The binder covered a face of translation initiation factor IF-1 1 on which acidic side chains near the amino terminus lay beside exposed hydrophobic residues and a pair of arginines.

Target sequence: MSKEDMIELEGVVIEMLPESRFRVRLDNNMEILAYGSGKMKMHRIRVLLGDRVTVEMSPYDLTKGRINFRHPTANPGAGPRPSHHHRR

Starting antibody Fv: VH: QVQLVQSGAEVKKPGASVKVSCKASGYNVGLYDVHWVRQAPGQGLEWMGRISPLGNVVKYAPRLQDRVTMTRDTSTSTVYMELSSLRSEDTAVYYCARQAKLSMGYWGQGTTVTVSS VL: DVVMTQSPLSLPVTLGQPASISCKSSQSLDNDSGKILLNWFQQRPGQSPRRLIYWVSKRASGVPDRFSGSGSGTDFTLKISRVEAEDVGVYYCMQNYYFPGTFGQGTRLEIK

Backbone model:
């Protein structure tokens, strides 16, 4: 029933690549190739270097995935900013 | 099936520390965050923090960050939560929960910690 | 911290009748990713919490279809179309979009 659900892991965008691709360092220390989702493109959501994202992956290929959520950054008075998700 | 089995009840004196364990099974532990949530008697739920699959990223609730430490041992599939400088208001049931769909999807049975003078 | 405010805090309901619980956030939970991270949890007497609803309206596995969720922005609602005896317990909303994640204070549902 729900045992074949996609895996979702949080990580940080560490590299911007051509054609809406991104390298993401996941919180399990894996580096993967990620793509922007169709919903994110449809809503003109921009994923930037240093953003925290959630990546959806197939259990059959853990080397690539789709970005399906961009998390807010801490930003006093204007919403989250990337200061505590800002690179290493 | 996903299971989270927590260590047994603890009674502590003020000023002591407590370390609660949460042993996971039924899933790949390297793929999911674990949250900790507590509940004082007769009160609501308070989010304490979460720890990444390998323990390299830990987020603590700001109210507790000076006293809480979360760690994990991937070889035993166990996550730990340690709360130091205990006070009577830390008396609560402590839950671990595995993340699913960006929130607490599967919960442990709870560990009662009683802090009494 | 985002404050989640539930109403009512106590909800006596006649068996078989509908129930509705409100949850309001101190900040909008709307975002650019298309998923609002608003959850509902049920805690039956003497049990661990259990997730009922995630992303405002998605039922968790094993949750009956008499439970439904709705809302956006700052206003969210959990509805039970026909309350059953096993629905007795405390219901919590929770947001996990802004750090730290925060719960509402809980709504105690009782059969009157």
């Amino acid at each position: 029933m729900s045992k074949e659900d996609m895996i979702e892991l949080e990580g940080v965008v560490i590299e911007m690549l051509p054609e809406s691709r991104f390298r993401v360092r996941l919180d399990n220390n894996m580096e993967i190739l990620a793509y922007g989702s169709g919903k994110m493109k449809m809503h003109r959501i921009r994923v930037l270097l240093g953003d925290r994202v959630t990546v959806e992956m197939s259990p059959y290929d853990l080397t690539k995935g789709r970005i399906n959520f961009r998390h807010p950054t801490a930003n006093p008075g204007a919403g989250p900013r990337p200061s505590h998700h800002h690179r290493r | 099936q996903v299971q989270l089995v927590q260590s047994g009840a603890e009674v502590k004196k003020p000023g002591a520390s407590v370390k609660v364990s949460c042993k996971a099974s039924g899933y790949n532990v390297g793929l999911y965050d674990v949250h900790w949530v507590r509940q004082a008697p007769g009160q609501g739920l308070e989010w304490m923090g979460r720890i990444s699959p390998l323990g390299n990223v830990v987020k603590y609730a700001p109210r507790l960050q000076d006293r809480v430490t979360m760690t994990r041992d991937t070889s035993t599939s166990t996550v730990y939560m340690e709360l130091s400088s205990l006070r009577s208001e830390d008396t609560a049931v402590y839950y671990c929960a595995r993340q699913a769909k960006l929130s607490m999807g599967y919960w442990g049975q709870g560990t009662t910690v009683t802090v009494s003078s | 911290d985002v404050v989640m405010t539930q109403s009512p805090l106590s909800l006596p309901v006649t068996l078989g009748q509908p129930a509705s619980i409100s949850c309001k956030s101190s900040q909008s939970l709307d975002n650019d990713s298309g998923k609002i991270l608003l959850n509902w949890f049920q805690q039956r007497p003497g049990q661990s919490p259990r997730r009922l609803i995630y992303w405002v309206s998605k039922r968790a596995s094993g949750v009956p279809d008499r439970f439904s969720g709705s809302g956006s922005g700052t206003d969210f609602t959990l509805k039970i179309s026909r309350v059953e005896a096993e629905d007795v317990g405390v219901y919590y909303c929770m947001q996990n979009y802004y750090f730290p994640g925060t719960f509402g204070q809980g709504t105690r549902l009782e059969i009157k």

All structures and changes in binding were computed from modelled interfaces, and none was measured. Binder residues carry the prefix H: (heavy) or L: (light) and are numbered sequentially along each chain; unprefixed residues belong to the target. Each variant was built on and compared with the baseline, the best design up to that point.

## Variant 1

H:Leu31Lys, L:Asp32Tyr and L:Ser61Leu replaced residues that respectively touched Ile7, paired with Arg70 beside Ile45, and grazed Ser2. The combination was predicted to be strongly harmful. No reliable pose emerged, though losing the Arg70 salt bridge may have contributed.

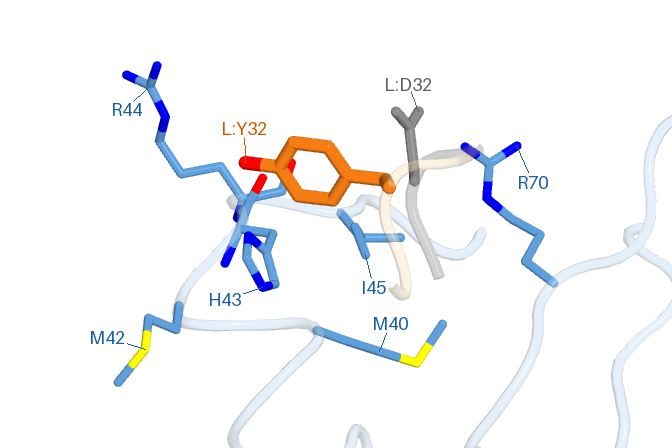
L:Asp32Tyr overlaid on the earlier pose near Ile45 and Arg70, with the old side chain gray, the new orange and target residues blue. In every panel, a dashed line is a polar contact in that particular model; the text goes by what most predictions agree on, which may be fewer bonds.

## Variant 2

H:Gly30Gln, H:Val57Asn and H:Lys101Asn altered a faint Asn28 contact, packing against Asp27 and a salt bridge to Glu8. They were predicted to be harmless, without benefit. In a shifted pose, H:Asn57 hydrogen-bonded to Asp27 and H:Asn101 to Lys3 and Glu8, perhaps offsetting the lost charge pair.

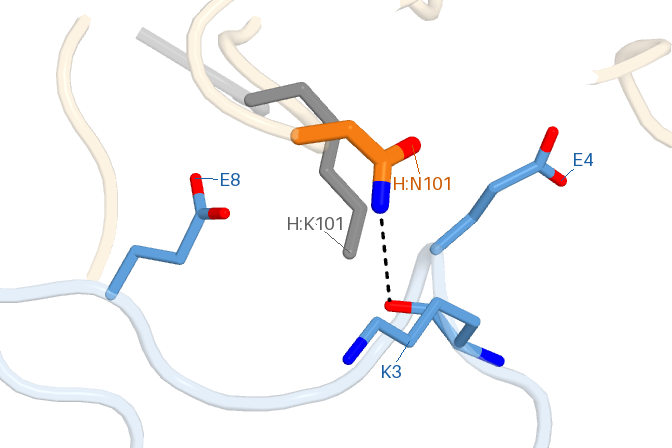
H:Lys101Asn near Lys3 and Glu8.

## Variant 3

H:Leu102Ser and L:Tyr97Thr shortened side chains resting on Phe69 and, respectively, Thr54 and Pro72; L:Gly34Asp changed an unengaged position. The predicted effect was neutral. H:Ser102 hydrogen-bonded to Glu8 and L:Asp34 met Ser37, possibly compensating for reduced hydrophobic contact.

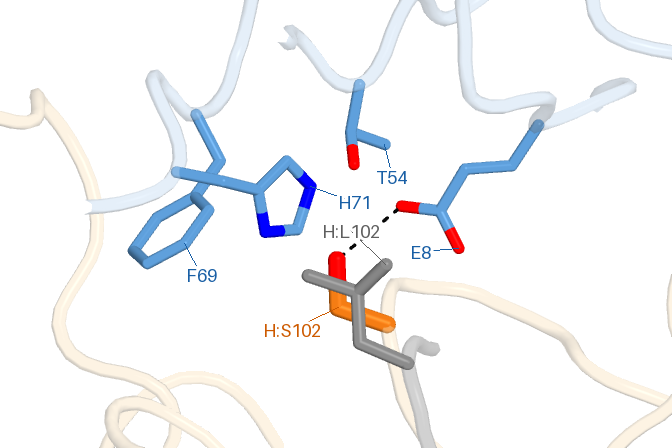
H:Leu102Ser near Glu8, Thr54 and Phe69.

## Variant 4

H:Arg50Tyr removed the salt-bridge partner of Glu10, while H:Leu102Tyr enlarged the residue against Thr54 and Phe69. Modelling found the pair very harmful and could not place the binder confidently. Lost charge pairing and crowding were both plausible causes.

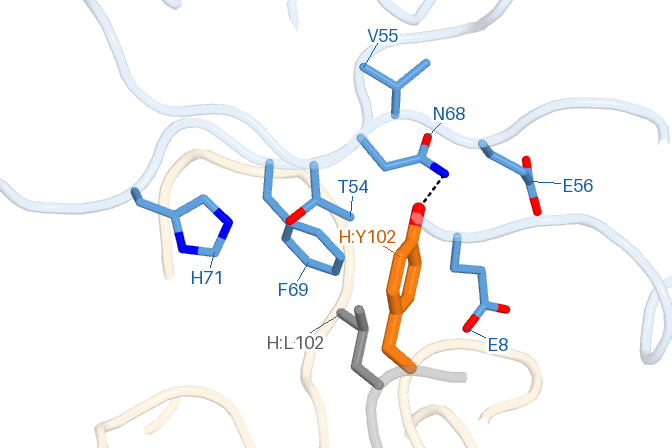
H:Leu102Tyr near Thr54 and Phe69.

## Variant 5

H:Leu54Tyr enlarged a residue touching Asn28 and Asn29, and L:Tyr97Trp one touching Phe69 and Pro72. Predicted binding was essentially unchanged. The pose moved, with H:Tyr54 reaching Leu9 and Met30 and L:Trp97 reaching His71 and Ala78. Contacts lost at Asp27 and Phe69 may have cancelled these gains.

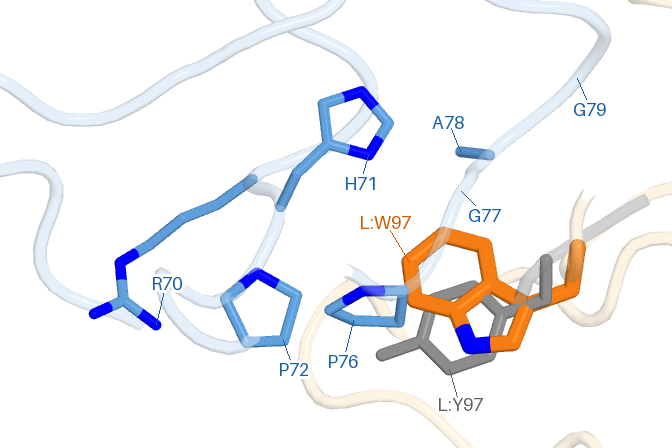
L:Tyr97Trp near His71, Pro72 and Ala78.

## Variant 6

H:Arg50Gln neutralized the partner of Glu10, while H:Leu102Asn and L:Asn31Val changed two neighbours of Phe69. This set was predicted to be harmful and gave no dependable pose. Glutamine cannot form a salt bridge, which offered one possible explanation.

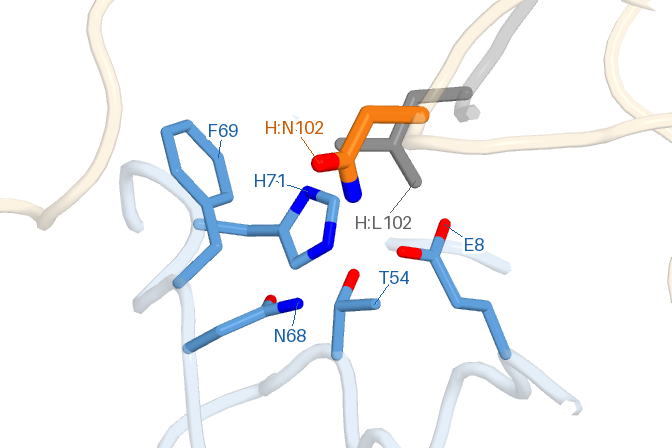
H:Leu102Asn near Thr54 and Phe69.

## Variant 7

H:Tyr32His, H:Lys101Ala and L:Ser33Asp replaced residues that respectively brushed Ile7 and Leu9, paired with Glu8, and hydrogen-bonded to the Arg70 backbone. The prediction was harmless but no better. L:Asp33 kept its hydrogen bond, and the backbones of H:Ala101 and H:Leu102 bonded to Glu8, suggesting that the lysine's charge was dispensable.

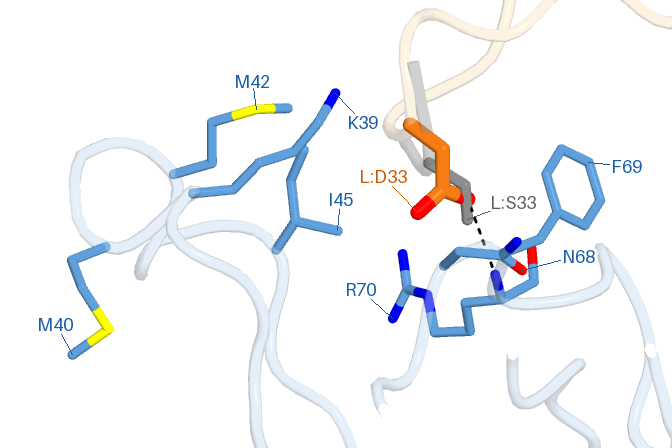
L:Ser33Asp near Phe69 and Arg70.

## Variant 8

L:Asn31Ile and L:Ser33Ala made two Phe69 neighbours nonpolar; the serine had also bonded to the Arg70 backbone. Together they were predicted to be harmful. The pose was uncertain, so a need for polar groups in this loop remained conjecture.

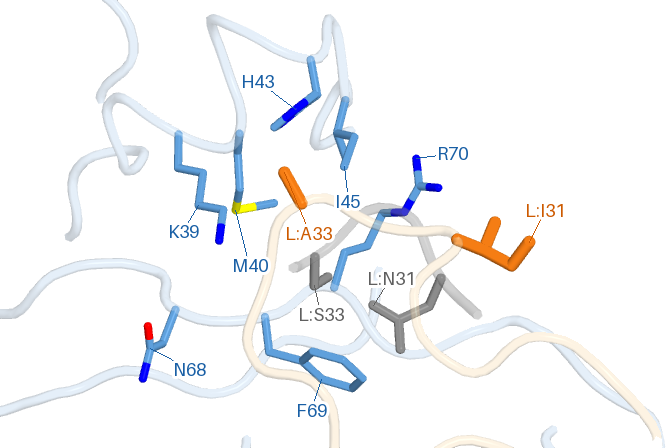
L:Ser33Ala and L:Asn31Ile near Phe69 and Arg70.

## Variant 9

H:Leu31Trp enlarged the residue on Ile7, and L:Ser33Met replaced the serine at Phe69 and Arg70. The pair was predicted to be helpful and became the baseline. In a shifted pose, H:Trp31 added Pro59 and a backbone hydrogen bond with Glu8, while L:Met33 traded its hydrogen bond for packing across Ile45, Phe69 and Arg70. Greater nonpolar burial probably contributed, although neither substitution was tested alone.

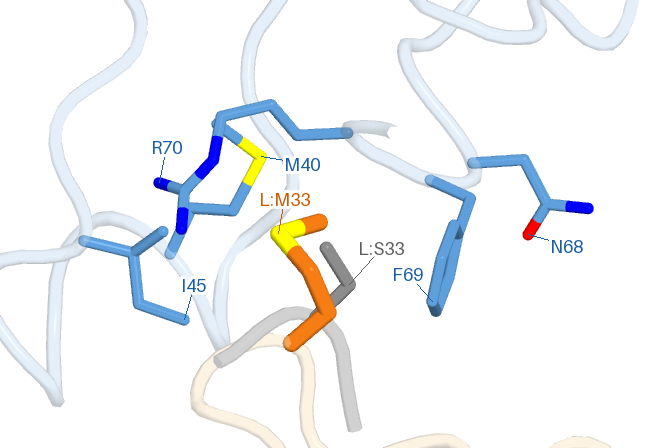
L:Ser33Met near Ile45, Phe69 and Arg70.

## Variant 10

H:Trp31Leu removed the ring on Ile7 and Pro59, and H:Leu102Arg introduced charge where leucine met Glu8, Thr54 and Phe69. The computed effect was harmful. H:Arg102 paired with Glu10, but the pose moved, H:Leu31 retained only Ile7, and H:Tyr32 released Met6 and Glu8. These losses apparently outweighed the added charge pairing.

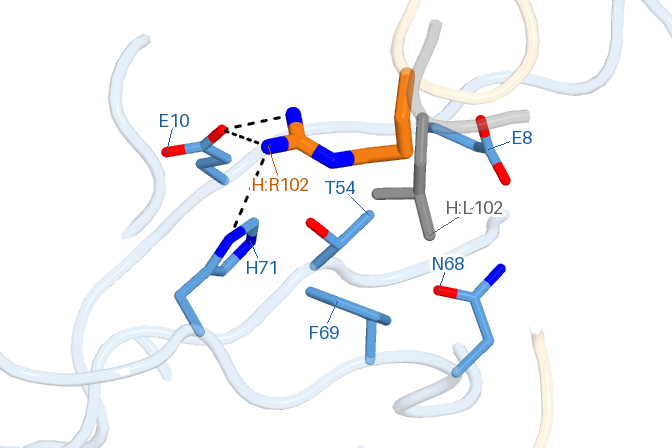
H:Leu102Arg near Glu10, Thr54 and His71.

## Variant 11

H:Asp33Tyr removed a negative charge close to Glu10, and L:Ser61Arg replaced a residue whose backbone bonded to Glu4. Predicted to be helpful together, both were carried forward. H:Tyr33 lay against Leu9 and hydrogen-bonded to Asp27 and the Glu10 backbone, L:Arg61 bonded to Ser2, and H:Trp31 moved from Pro59 to Leu9, Met30 and Leu62. Both substitutions made the binder less negative, which probably suited this acidic surface.

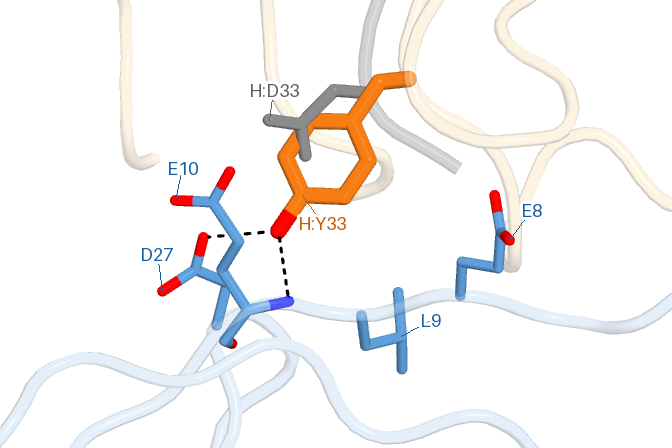
H:Asp33Tyr near Leu9, Glu10 and Asp27.

## Variant 12

H:Tyr32His changed a ring on Asp5 and Ile7, H:Tyr33Ser removed one on Leu9, Glu10 and Asp27, and H:Lys101His replaced a lysine now paired with Glu56. The set was predicted to be severely harmful. The pose shifted, H:His32 only skimmed the target, H:Ser33 disengaged and the Glu56 salt bridge vanished, so the damage was probably cumulative.

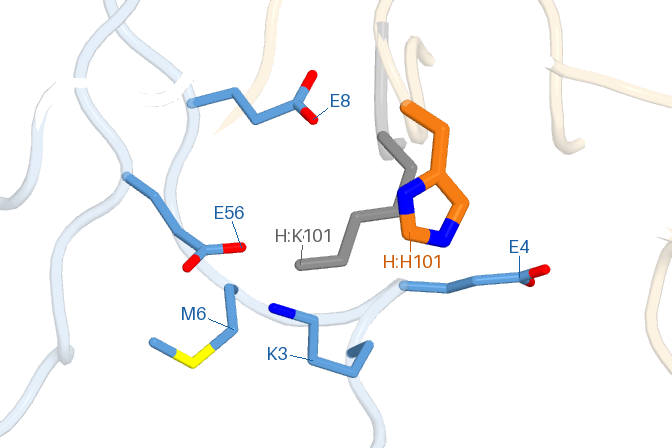
H:Lys101His near Lys3, Glu8 and Glu56.

## Variant 13

H:Val29Ile changed a noncontacting residue, H:Trp31Tyr the ring on Ile7, Leu9, Met30 and Leu62, and H:Lys101Leu the lysine contacting Lys3, Glu4, Glu8 and Glu56. The trio was predicted to be helpful and formed the next baseline. H:Tyr31 kept Ile7 and Leu62, H:Leu101 lay along Lys3 and Glu4, and H:Gln99 gained a hydrogen bond to Glu8. Better seating of the third heavy-chain loop was a possible reason, but no single substitution could be credited.

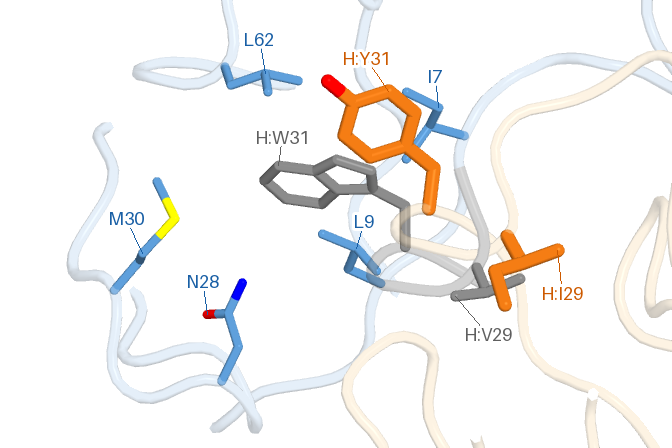
H:Trp31Tyr and H:Val29Ile, shown with Ile7, Leu9 and Leu62.

## Variant 14

L:Asn31His and L:Tyr97Phe altered two residues on Phe69, the second also touching Pro72. Modelling indicated a harmful effect. Local packing survived and L:His31 bonded to the Arg70 backbone, so nearby contacts did not explain the result. Farther away, H:Gln99 lost Glu8 and H:Arg50 approached the like-charged Arg52.

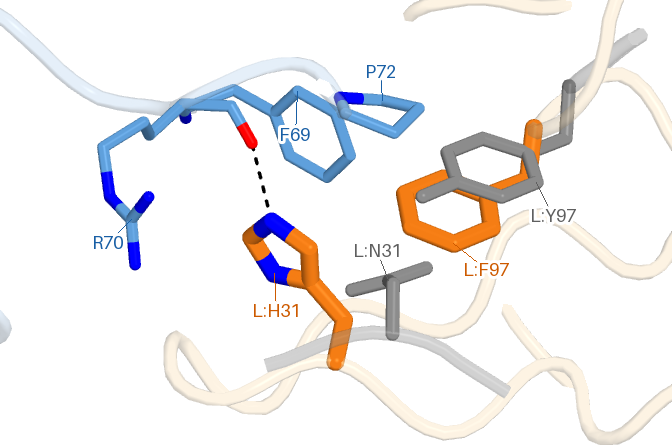
L:Tyr97Phe and L:Asn31His near Phe69, Arg70 and Pro72.

## Variant 15

H:Ala100Arg enlarged a residue against Glu4, and L:Gln27Asn shortened one grazing Pro76. These substitutions were predicted to be harmful. H:Arg100 bonded to the backbones of Lys3, Glu4 and Met6, but H:Tyr32 lost Asp5 and H:Arg98 lost its bond to Glu4. The arginine may have displaced useful neighbours.

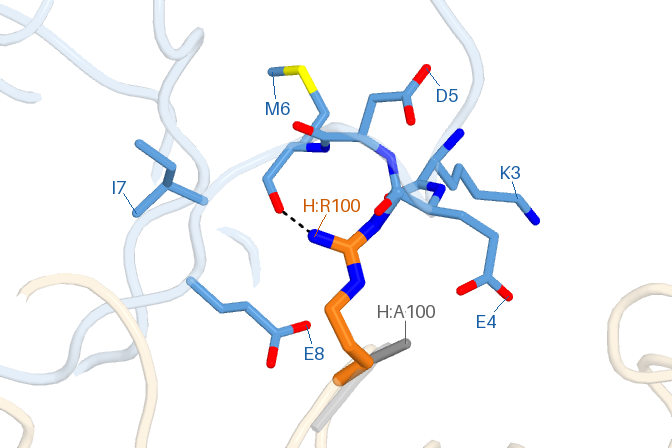
H:Ala100Arg near Lys3, Glu4, Asp5 and Met6.

## Variant 16

H:Leu102Pro and L:Asn31Ile replaced two Phe69 contacts; the leucine had also touched Thr54 and bonded to Glu8 through its backbone. A strongly harmful effect was predicted. In the altered pose, H:Pro102 scarcely reached Glu8 and L:Ile31 made no lasting contact. Proline, which is rigid and lacks an amide hydrogen, plausibly disrupted the backbone bond.

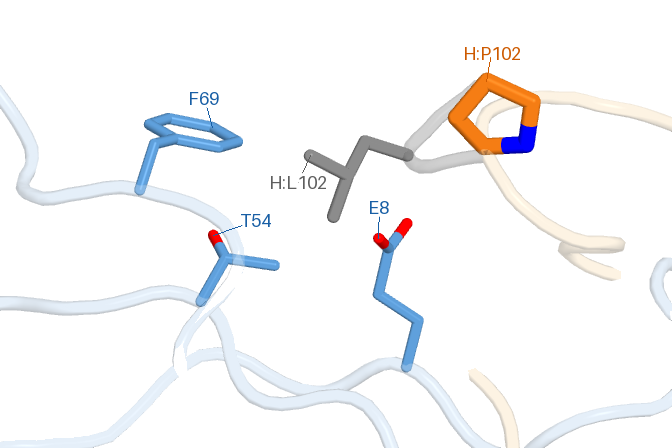
H:Leu102Pro near Glu8, Thr54 and Phe69.

## Variant 17

H:Tyr31Leu removed the ring on Ile7 and Leu62, and H:Tyr33Ser the ring on Leu9 and Glu10. The result, as predicted by the model, was harmful. H:Leu31 held only Ile7 and H:Ser33 had no stable partner, suggesting that the smaller side chains lacked reach.

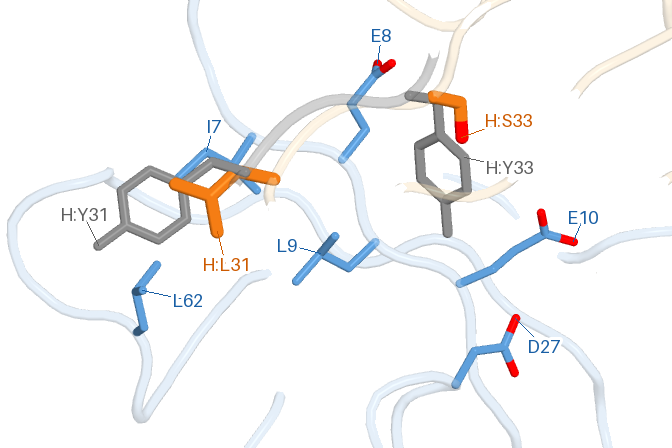
H:Tyr31Leu and H:Tyr33Ser near Ile7, Leu9, Glu10 and Leu62.

## Variant 18

H:Leu101Tyr replaced the leucine along Lys3 and Glu4, and L:Ala60Ser an alanine brushing Glu4. The pair was predicted to be harmful. H:Tyr101 kept only its backbone bond to Glu8, L:Trp55 left Lys3, and L:Arg61 lost its backbone bond to Glu4. The ring may have fitted poorly beside the amino-terminal helix.

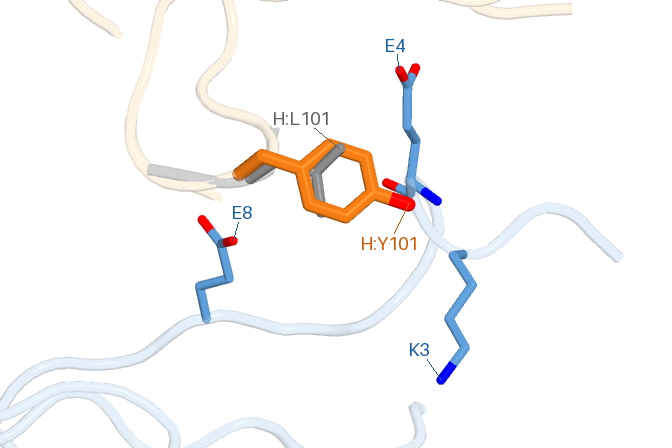
H:Leu101Tyr near Lys3, Glu4 and Glu8.

## The resulting design

Variant 13 was the best overall, with predicted binding far better than at the start. It carried H:Val29Ile, H:Leu31Tyr, H:Asp33Tyr, H:Lys101Leu, L:Ser33Met and L:Ser61Arg.

Final sequence: VH: QVQLVQSGAEVKKPGASVKVSCKASGYNIGYYYVHWVRQAPGQGLEWMGRISPLGNVVKYAPRLQDRVTMTRDTSTSTVYMELSSLRSEDTAVYYCARQALLSMGYWGQGTTVTVSS VL: DVVMTQSPLSLPVTLGQPASISCKSSQSLDNDMGKILLNWFQQRPGQSPRRLIYWVSKRARGVPDRFSGSGSGTDFTLKISRVEAEDVGVYYCMQNYYFPGTFGQGTRLEIK

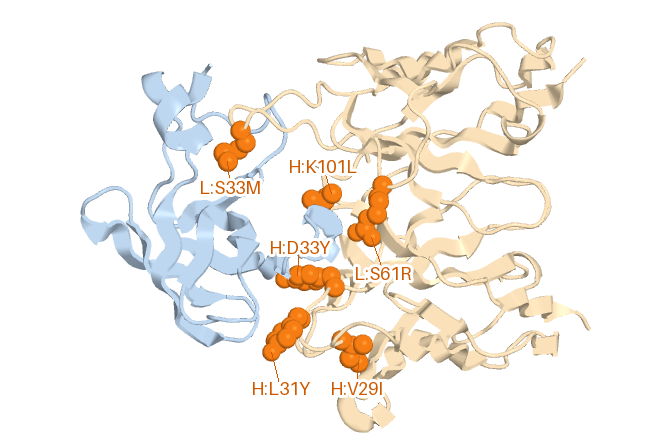
The final complex, with the target pale blue, the binder pale orange and side chains differing from the start as orange spheres.

Because substitutions came in groups, preferences at single positions remained inferences. The predictions favored aromatic residues at H:31 and H:33, covering Ile7, Leu9, Glu10 and Leu62. They also favored arginines facing the acidic patch, with H:Arg50 on Glu10 and L:Arg61 on Glu4 and Asp5. The third heavy-chain loop did best with a small H:100 and leucines at H:101 and H:102, whose backbones bonded to Glu8. Around Phe69 and Arg70, the preferred arrangement was a small polar L:Asn31, an acidic L:Asp32 and a flexible, nonpolar L:Met33.

The predictions disfavored combinations that replaced H:Arg50 or L:Asn31, shrank the rings at H:31 or H:33 to leucine or serine, or introduced arginine at H:100 or a ring at H:101. At H:102, serine was tolerated, whereas tyrosine, asparagine, arginine and proline appeared only in variants predicted to be harmful.